The target is the NIF system FeS cluster assembly NifU C-terminal domain-containing protein from Halobacteriaceae.

Target sequence: MSADNSERPTGDVDPERDLTERVETFLARNFPQIQLHGGTAGVEGVDAESGEVWLALGGACSGCGISPMTVGAIQSRLPQEVPEISTVHVDAGGTGGHF

Starting minibinder sequence: SPFEKFIYKQFKRVYKSMSAEEKRKLKKEIIELMKKFEKEGDAREVLDKLEEIFAKHPNAYNIVRIIRRLKENPEDNKEEVLFLLNIMKKVVEQ

Predicted starting complex, target first:
């Protein structure tokens, strides 16, 4: 069953919800190898005013990171596909994210 | 940390958008939640109450997402719950 984001909004568009969903879509479409190899990729937060996003990426094992080349590709391509995003903060070191 | 500053900014933005009555109520609730958490350590109870408070505010999207993620494993996230409560307390006591 595909992830269908067809849920109808209540009439208001939240720019941070919109950006979060677009970043999640970007990761699922362009970097599916993270999850296919047992890793994780998630959005911890988006600041629509500053254009900053906080991503938590994890490898297949506890404490395993994501390759620097993958991180760099995400940081380069995400602003190209989601122009409102200008700064991509990545925690690729495993559990805990940005906390 | 940059993420700590982000969370502080998010909560401050929501707090400033509240009415004076809402601000007074929130201050009392945060203080009560901190006391209960210090005594009982019940992360789910705190996260349930925080979700109840913030889910009604459309500008709290990031905060509600964080709360809901922590609720997936509340007992594993007690340090994160305390972290959120300390930031919230800092904002409401200004």
């Amino acid at each position: 069953m595909s992830a269908d984001n067809s849920e109808r909004p209540t009439g208001d568009v939240d720019p941070e919800r919109d950006l979060t969903e677009r970043v999640e879509t970007f990761l699922a479409r362009n970097f599916p190898q993270i999850q296919l190899h047992g890793g994780t990729a998630g959005v911890e937060g988006v600041d629509a005013e500053s254009g900053e996003v906080w991503l938590a990426l994890g490898g297949a094992c506890s404490g395993c990171g994501i390759s620097p080349m993958t991180v760099g590709a995400i940081q380069s391509r995400l602003p190209q596909e989601v122009p409102e995003i200008s700064t991509v903060h990545v925690d690729a070191g495993g559990t805990g994210g940005h906390f | 940390s940059p993420f700590e500053k982000f969370i502080y900014k998010q909560f401050k933005r929501v707090y400033k958008s509240m009415s004076a009555e809402e601000k007074r109520k929130l201050k009392k609730e945060i203080i009560e939640l901190m006391k209960k958490f210090e005594k009982e350590g019940d992360a789910r109870e705190v996260l349930d109450k925080l979700e109840e408070i913030f889910a009604k505010h459309p500008n709290a999207y990031n905060i509600v997402r964080i709360i809901r993620r922590l609720k997936e494993n509340p007992e594993d996230n007690k340090e994160e719950v305390l972290f959120l409560l300390n930031i919230m307390k800092k904002v409401v006591e200004q």

All structures and effects on binding described here are computational predictions, not measurements.

## Design 1: F3M/I66G/F83L

In the starting binder, the first reference, Phe3 lies against target Glu44, Trp54, His98 and Phe99, while Ile66 and Phe83 also meet target Phe99. According to the prediction, F3M/I66G/F83L binds far worse than the reference. Met3 keeps only target Glu44 and Trp54, and Gly66 and Leu83 make no stable contact. All three edits withdraw packing from target Phe99, a likely source of the loss.

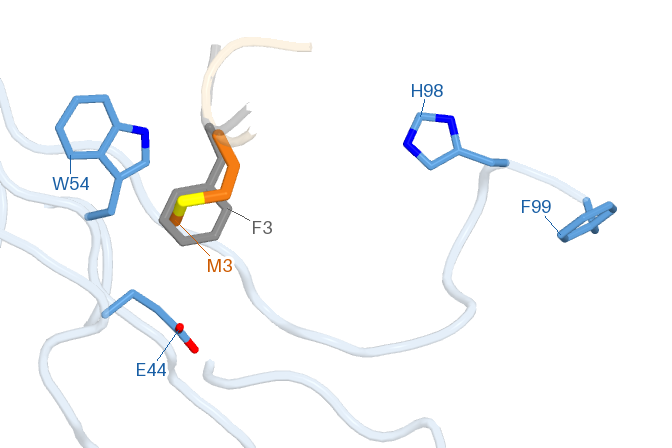
F3M beside target Glu44, Trp54, His98 and Phe99, with the old side chain gray, the new one orange and target residues blue. The close-ups each come from a single predicted structure, whose polar contacts are dashed; the discussion ignores those that don't recur across predictions.

## Design 2: P2S/E51Y/K71R

Binder Pro2 only grazes target Trp54, and Glu51 and Lys71 have no lasting target contact. Predicted binding for P2S/E51Y/K71R is stronger than for the reference, so this design becomes the new reference. Ser2 hydrogen-bonds to target Trp54, Tyr51 and Arg71 stay off the interface, and binder Ile7 loses contact with target Phe99. The hydrogen bond plausibly helps, though its effect is not isolated.

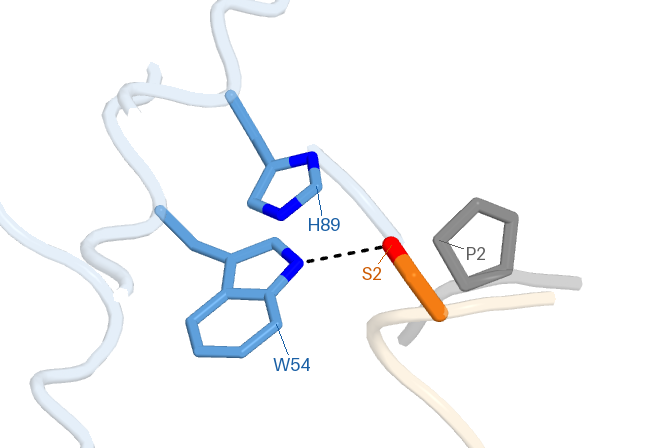
P2S beside target Trp54 and His89.

## Design 3: F3Y/R13K/Y61R

Along with binder Phe3, these edits replace Arg13, which forms a salt bridge with target Glu16, and Tyr61, which rests on target Glu16, Arg17 and Thr20. The variant behaves in the model as a severely compromised binder. The binder shifts: Tyr3 keeps only target Glu44, Lys13 brushes target Asp47 and Glu49, and Arg61 pairs with target Asp14. Binder Lys9 trades target Glu49 for Glu52, and the Ser2 hydrogen bond disappears. The new salt bridges apparently cannot replace the lost contacts.

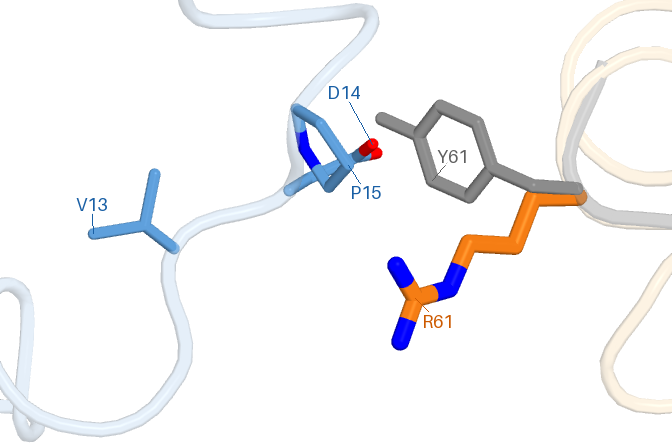
Y61R near target Val13, Asp14 and Pro15, with the old binder laid onto the new pose.

## Design 4: F3Y/R13M/E80D

Binder Phe3 and Glu80 both touch target Phe99, and Arg13 pairs with target Glu16. F3Y/R13M/E80D is predicted to bind worse than the reference. Tyr3 holds target Glu44 and Trp54 but loses His98 and Phe99, while Met13 and Asp80 make no stable contact. Methionine cannot form a salt bridge, aspartate has less reach, and the tyrosine hydroxyl may fit poorly, so each could contribute.

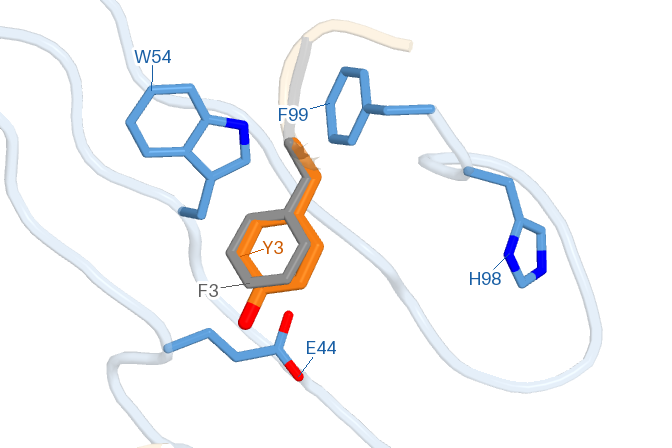
F3Y beside target Glu44, Trp54, His98 and Phe99.

## Design 5: P58E/I66V/L70D

Pro58, in a binder loop, skims target Asp14, while Ile66 and Leu70 on the fourth helix lie against target Phe99. Computed binding for P58E/I66V/L70D is weaker than for the reference. Glu58 still skims target Asp14, Val66 only brushes target Glu44, and Asp70 loses contact. Shortening one hydrophobic side chain and charging another probably deprives target Phe99 of nonpolar cover.

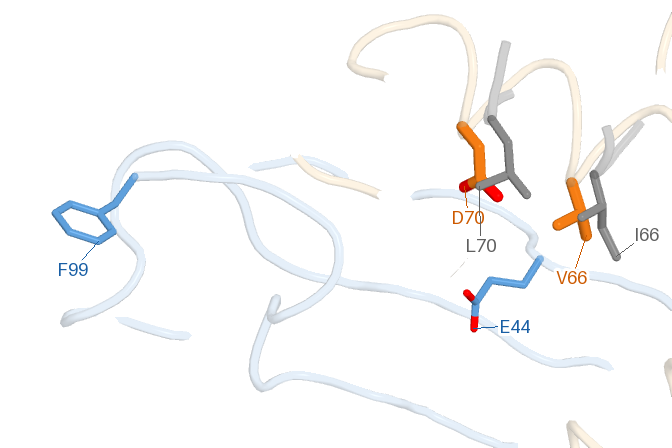
I66V and L70D near target Glu44 and Phe99.

## Design 6: E38L/N77A/V81T

Glu38 on the binder's second helix and Asn77 and Val81 on its fifth have no regular target partners. The variant is modelled as a binder about equivalent to the reference, and its edits are not kept. The new residues also stay off the interface, which likely explains the tolerance.

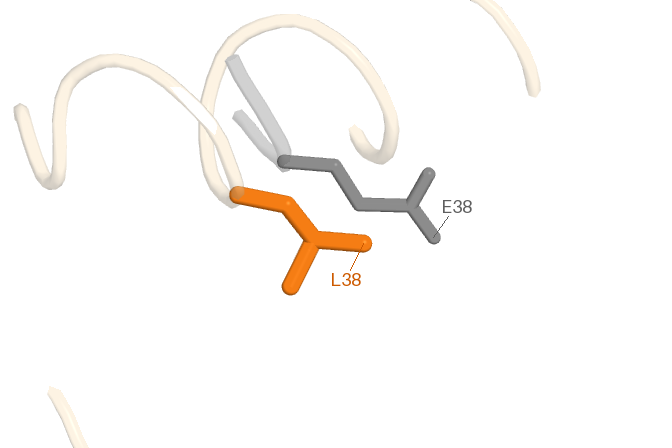
E38L, with no target residue close enough to draw.

## Design 7: F3L/Y61D/I66K

Binder Phe3 and Ile66 share target Phe99, while Tyr61 covers the target helix at Glu16, Arg17 and Thr20. According to the prediction, F3L/Y61D/I66K binds far worse than the reference. No reliable bound arrangement emerges, so new contacts cannot be read. Losing two rings may remove essential packing, and Asp61 could repel target Glu16.

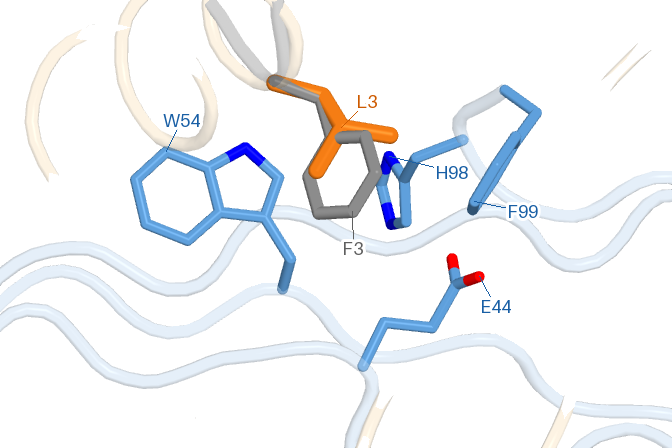
F3L laid onto the earlier pose, beside target Glu44, Trp54, His98 and Phe99.

## Design 8: Y51D/R69K/E93L

Binder Arg69 lies against target Glu44 and forms a salt bridge with it, whereas Tyr51 and Glu93 are off the interface. Predicted binding for Y51D/R69K/E93L seems level with the reference, which stays in place. None of the new residues holds a target contact, suggesting that this salt bridge is dispensable, perhaps because water competes well for its charges.

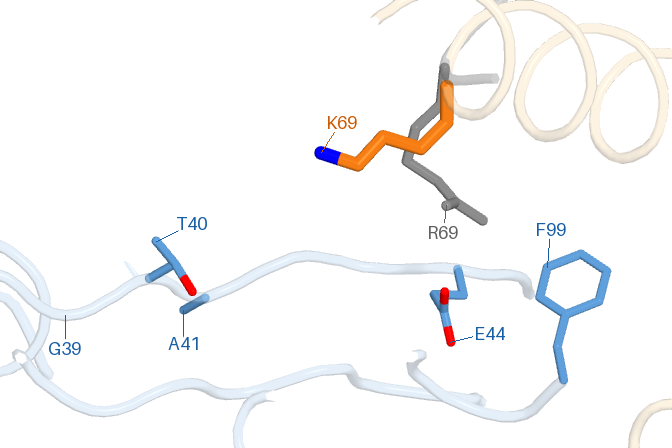
R69K near target Gly39, Thr40, Ala41, Glu44 and Phe99.

## Design 9: F6D/N62Y/L70R

Binder Phe6 rests on target Gly45, Val46, Asp47 and Trp54. Binder Asn62 hydrogen-bonds to target Glu16 and the Val46 backbone, and Leu70 meets target Phe99. The variant behaves in the model as a greatly weakened binder, with no dependable placement on the target. Asp6 would bring negative charge near target Asp47, bulky Tyr62 may not fit, and Arg70 would put charge beside a nonpolar ring.

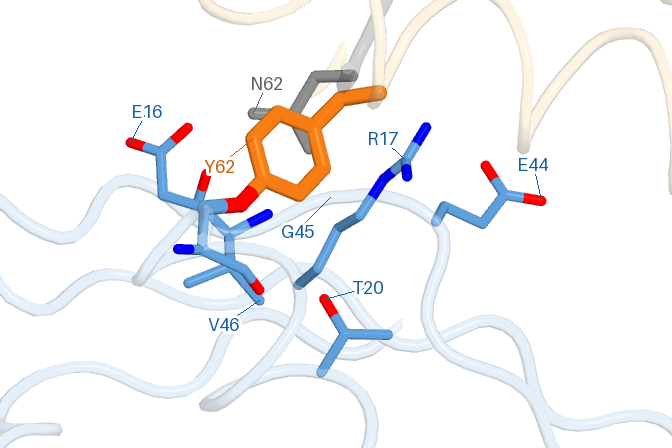
N62Y near target Glu16, Arg17, Thr20 and Val46.

## Design 10: F6A/R13H/R69V

Binder Phe6 covers the target strand around Val46, while Arg13 and Arg69 pair with target Glu16 and Glu44, respectively. F6A/R13H/R69V is predicted to bind far worse than the reference. Its position on the target is uncertain. Since the Arg69 salt bridge appears dispensable, loss of the Phe6 ring or the Arg13 charge is the likelier cause, although Val69 cannot be excluded.

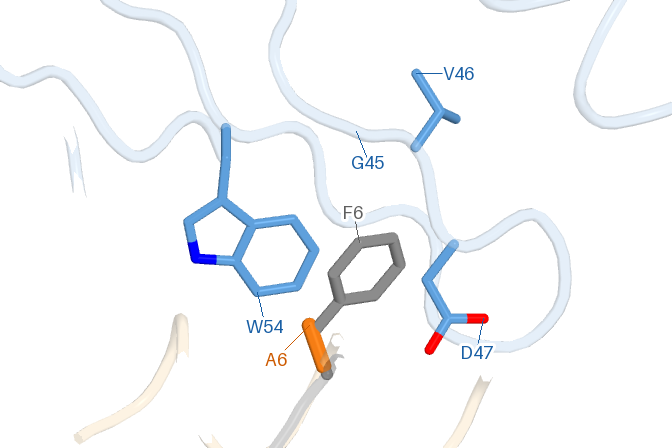
F6A laid onto the earlier pose, beside target Gly45, Val46, Asp47 and Trp54.

## Design 11: L26F/R69K/E80P

Binder Leu26 is off the interface, Arg69 pairs with target Glu44, and Glu80 touches target Phe99. Computed binding for L26F/R69K/E80P is stronger than for the reference, and this design becomes the new reference. Phe26 and Lys69 make no stable target contact, Pro80 lies against target Phe99, and binder Arg65 gains packing with target Val43. Proline may offer the ring a better nonpolar surface, or Phe26 may adjust the binder's fold. R69K also appears in the neutral design 8, which points toward the other edits without separating them.

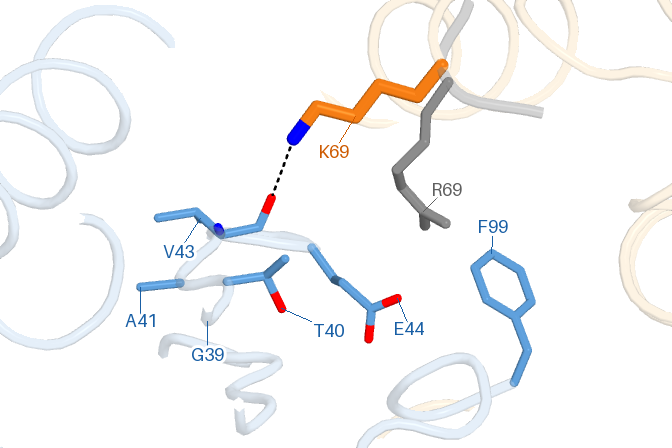
R69K near target Val43, Glu44 and Phe99.

## Design 12: F3Y/Y61E/R65Y

Besides the binder's Phe3 and Tyr61 rings, this design replaces Arg65, which touches target Thr20 and Val43, pairs with Glu24 and hydrogen-bonds to the Val43 backbone. The variant is modelled as a severely compromised binder, and no trustworthy complex results. Tyr65 cannot keep the salt bridge, and Glu61 would face target Glu16, so a poorer charge match is one plausible cause.

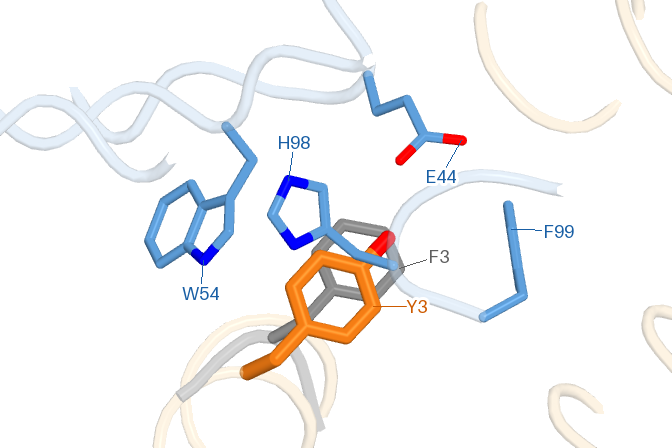
F3Y laid onto the earlier pose, beside target Glu44, Trp54, His98 and Phe99.

## Design 13: F54M/F83K/E93L

Binder Phe83 meets target Phe99, while Phe54 and Glu93 have no regular target partner. According to the prediction, F54M/F83K/E93L binds worse than the reference. Lys83 still touches target Phe99, Met54 and Leu93 stay off the interface, and binder Arg65 loses its packing with target Val43. Flexible lysine may be a poorer partner for a ring, or Met54 may disturb the binder's own packing.

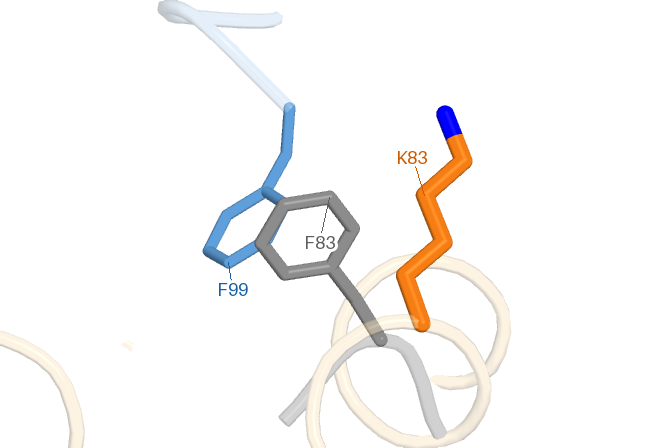
F83K beside target Phe99.

## Design 14: F3L/R13H/L84Y

Binder Phe3 and Leu84 both contact target Phe99, and Arg13 pairs with target Glu16. Predicted binding for F3L/R13H/L84Y is far weaker than for the reference. Leu3 keeps only target Trp54, and His13 and Tyr84 lose their partners. Even the binder's unedited Pro80 and Phe83 leave target Phe99, suggesting that the contacts around this ring depend on one another.

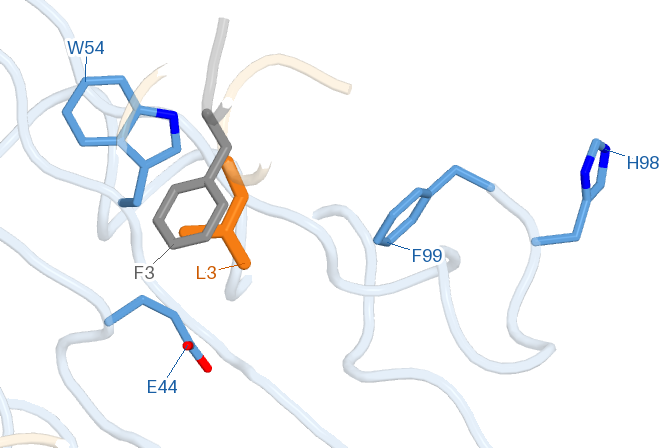
F3L beside target Glu44, Trp54, His98 and Phe99.

## Design 15: F3H/K9N/R65F

Binder Phe3 sits among the target's aromatic residues, Lys9 pairs with target Asp47 and Glu49, and Arg65 with target Glu24. The variant behaves in the model as a much poorer binder than the reference, and cannot be placed reliably. Removing two positive charges probably weakens attraction to this acidic surface, while His3 offers a smaller, more polar ring.

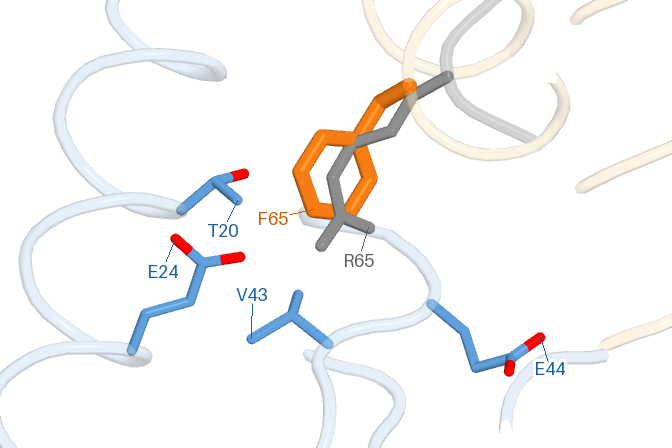
R65F near target Thr20, Glu24, Val43 and Glu44.

## Design 16: S2Q/Y61S/F83Y

Binder Ser2 hydrogen-bonds to target Trp54, Tyr61 covers the target helix, and Phe83 meets target Phe99. S2Q/Y61S/F83Y is predicted to bind far worse than the reference. Gln2 only grazes target Glu52, Trp54 and His89, Ser61 hydrogen-bonds to target Asp14, and Tyr83 loses contact. Binder Arg65 also loses its packing with target Val43. A small polar contact apparently cannot offset these combined losses.

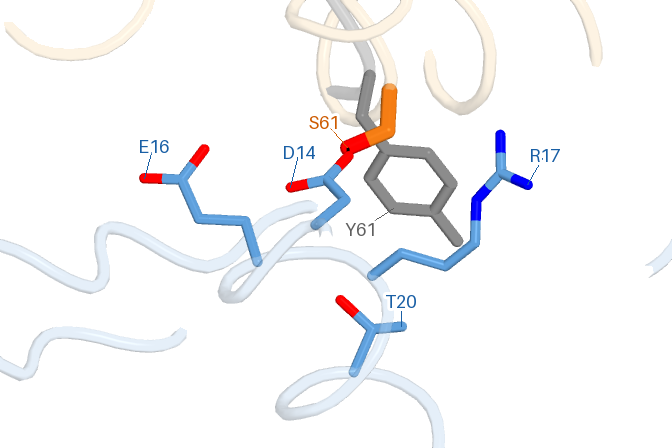
Y61S near target Asp14, Glu16, Arg17 and Thr20.

## Design 17: F3Y/Y61A/F83N

Binder Phe3 and Phe83 lie against target Phe99, and Tyr61 against target Glu16, Arg17 and Thr20. Computed binding for F3Y/Y61A/F83N is far weaker than for the reference. The complex is too uncertain to assign contacts, but removing two rings and adding a hydroxyl to another probably weakens both patches at once.

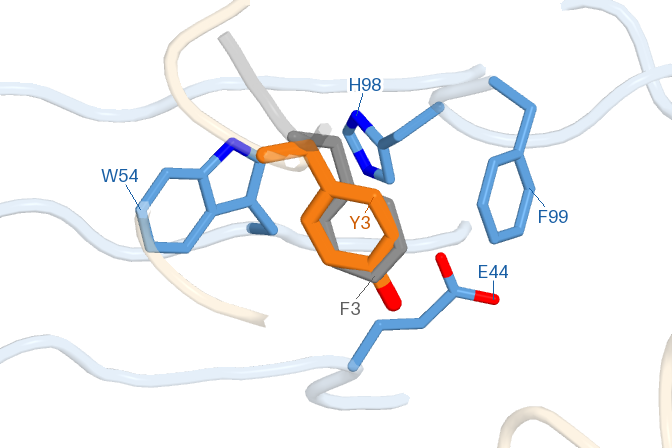
F3Y beside target Glu44, Trp54, His98 and Phe99.

## What the predictions favor

The best overall is design 11, which carries P2S/L26F/E51Y/R69K/K71R/E80P. It is predicted to bind far better than the starting binder, with a confidently modelled interface.

Final sequence: SSFEKFIYKQFKRVYKSMSAEEKRKFKKEIIELMKKFEKEGDAREVLDKLYEIFAKHPNAYNIVRIIRKLRENPEDNKEPVLFLLNIMKKVVEQ

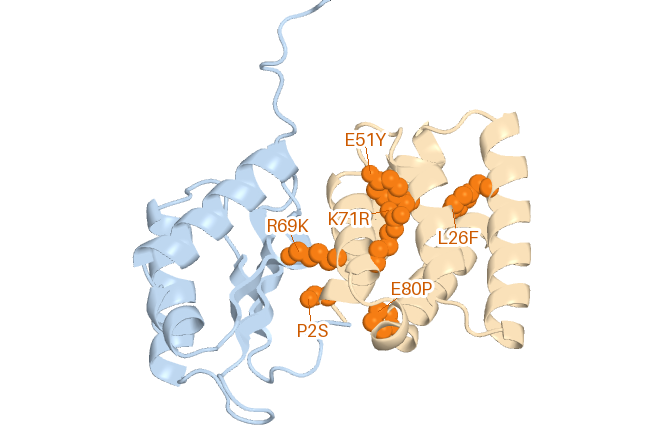
The final complex, with the target pale blue, the binder pale orange and side chains that differ from the start as orange spheres.

The predictions favor aromatic packing supported by positive charge, although grouped edits make each position's role an inference. On the binder's first helix, they favor phenylalanine at positions 3 and 6 against target Trp54 and its neighbors, with a small hydrogen-bonding Ser2 alongside. Binder Lys9, Arg13 and Arg65 supply charge for target Asp47, Glu49, Glu16 and Glu24. Binder Tyr61 provides a broad ring for the target helix, and compact, polar Asn62 reaches the target backbone. Target Phe99 is best served by nonpolar surroundings from binder Phe3, Ile66, Pro80, Phe83 and Leu84.

Binder positions 38, 51, 77, 81 and 93 appear tolerant, and position 69 accepts lysine. The predictions argue against replacing Phe3, even with tyrosine, removing the rings at 6 or 61, giving up the salt bridges at 9, 13 or 65, or putting smaller or more polar side chains in place of the hydrophobic ones around target Phe99.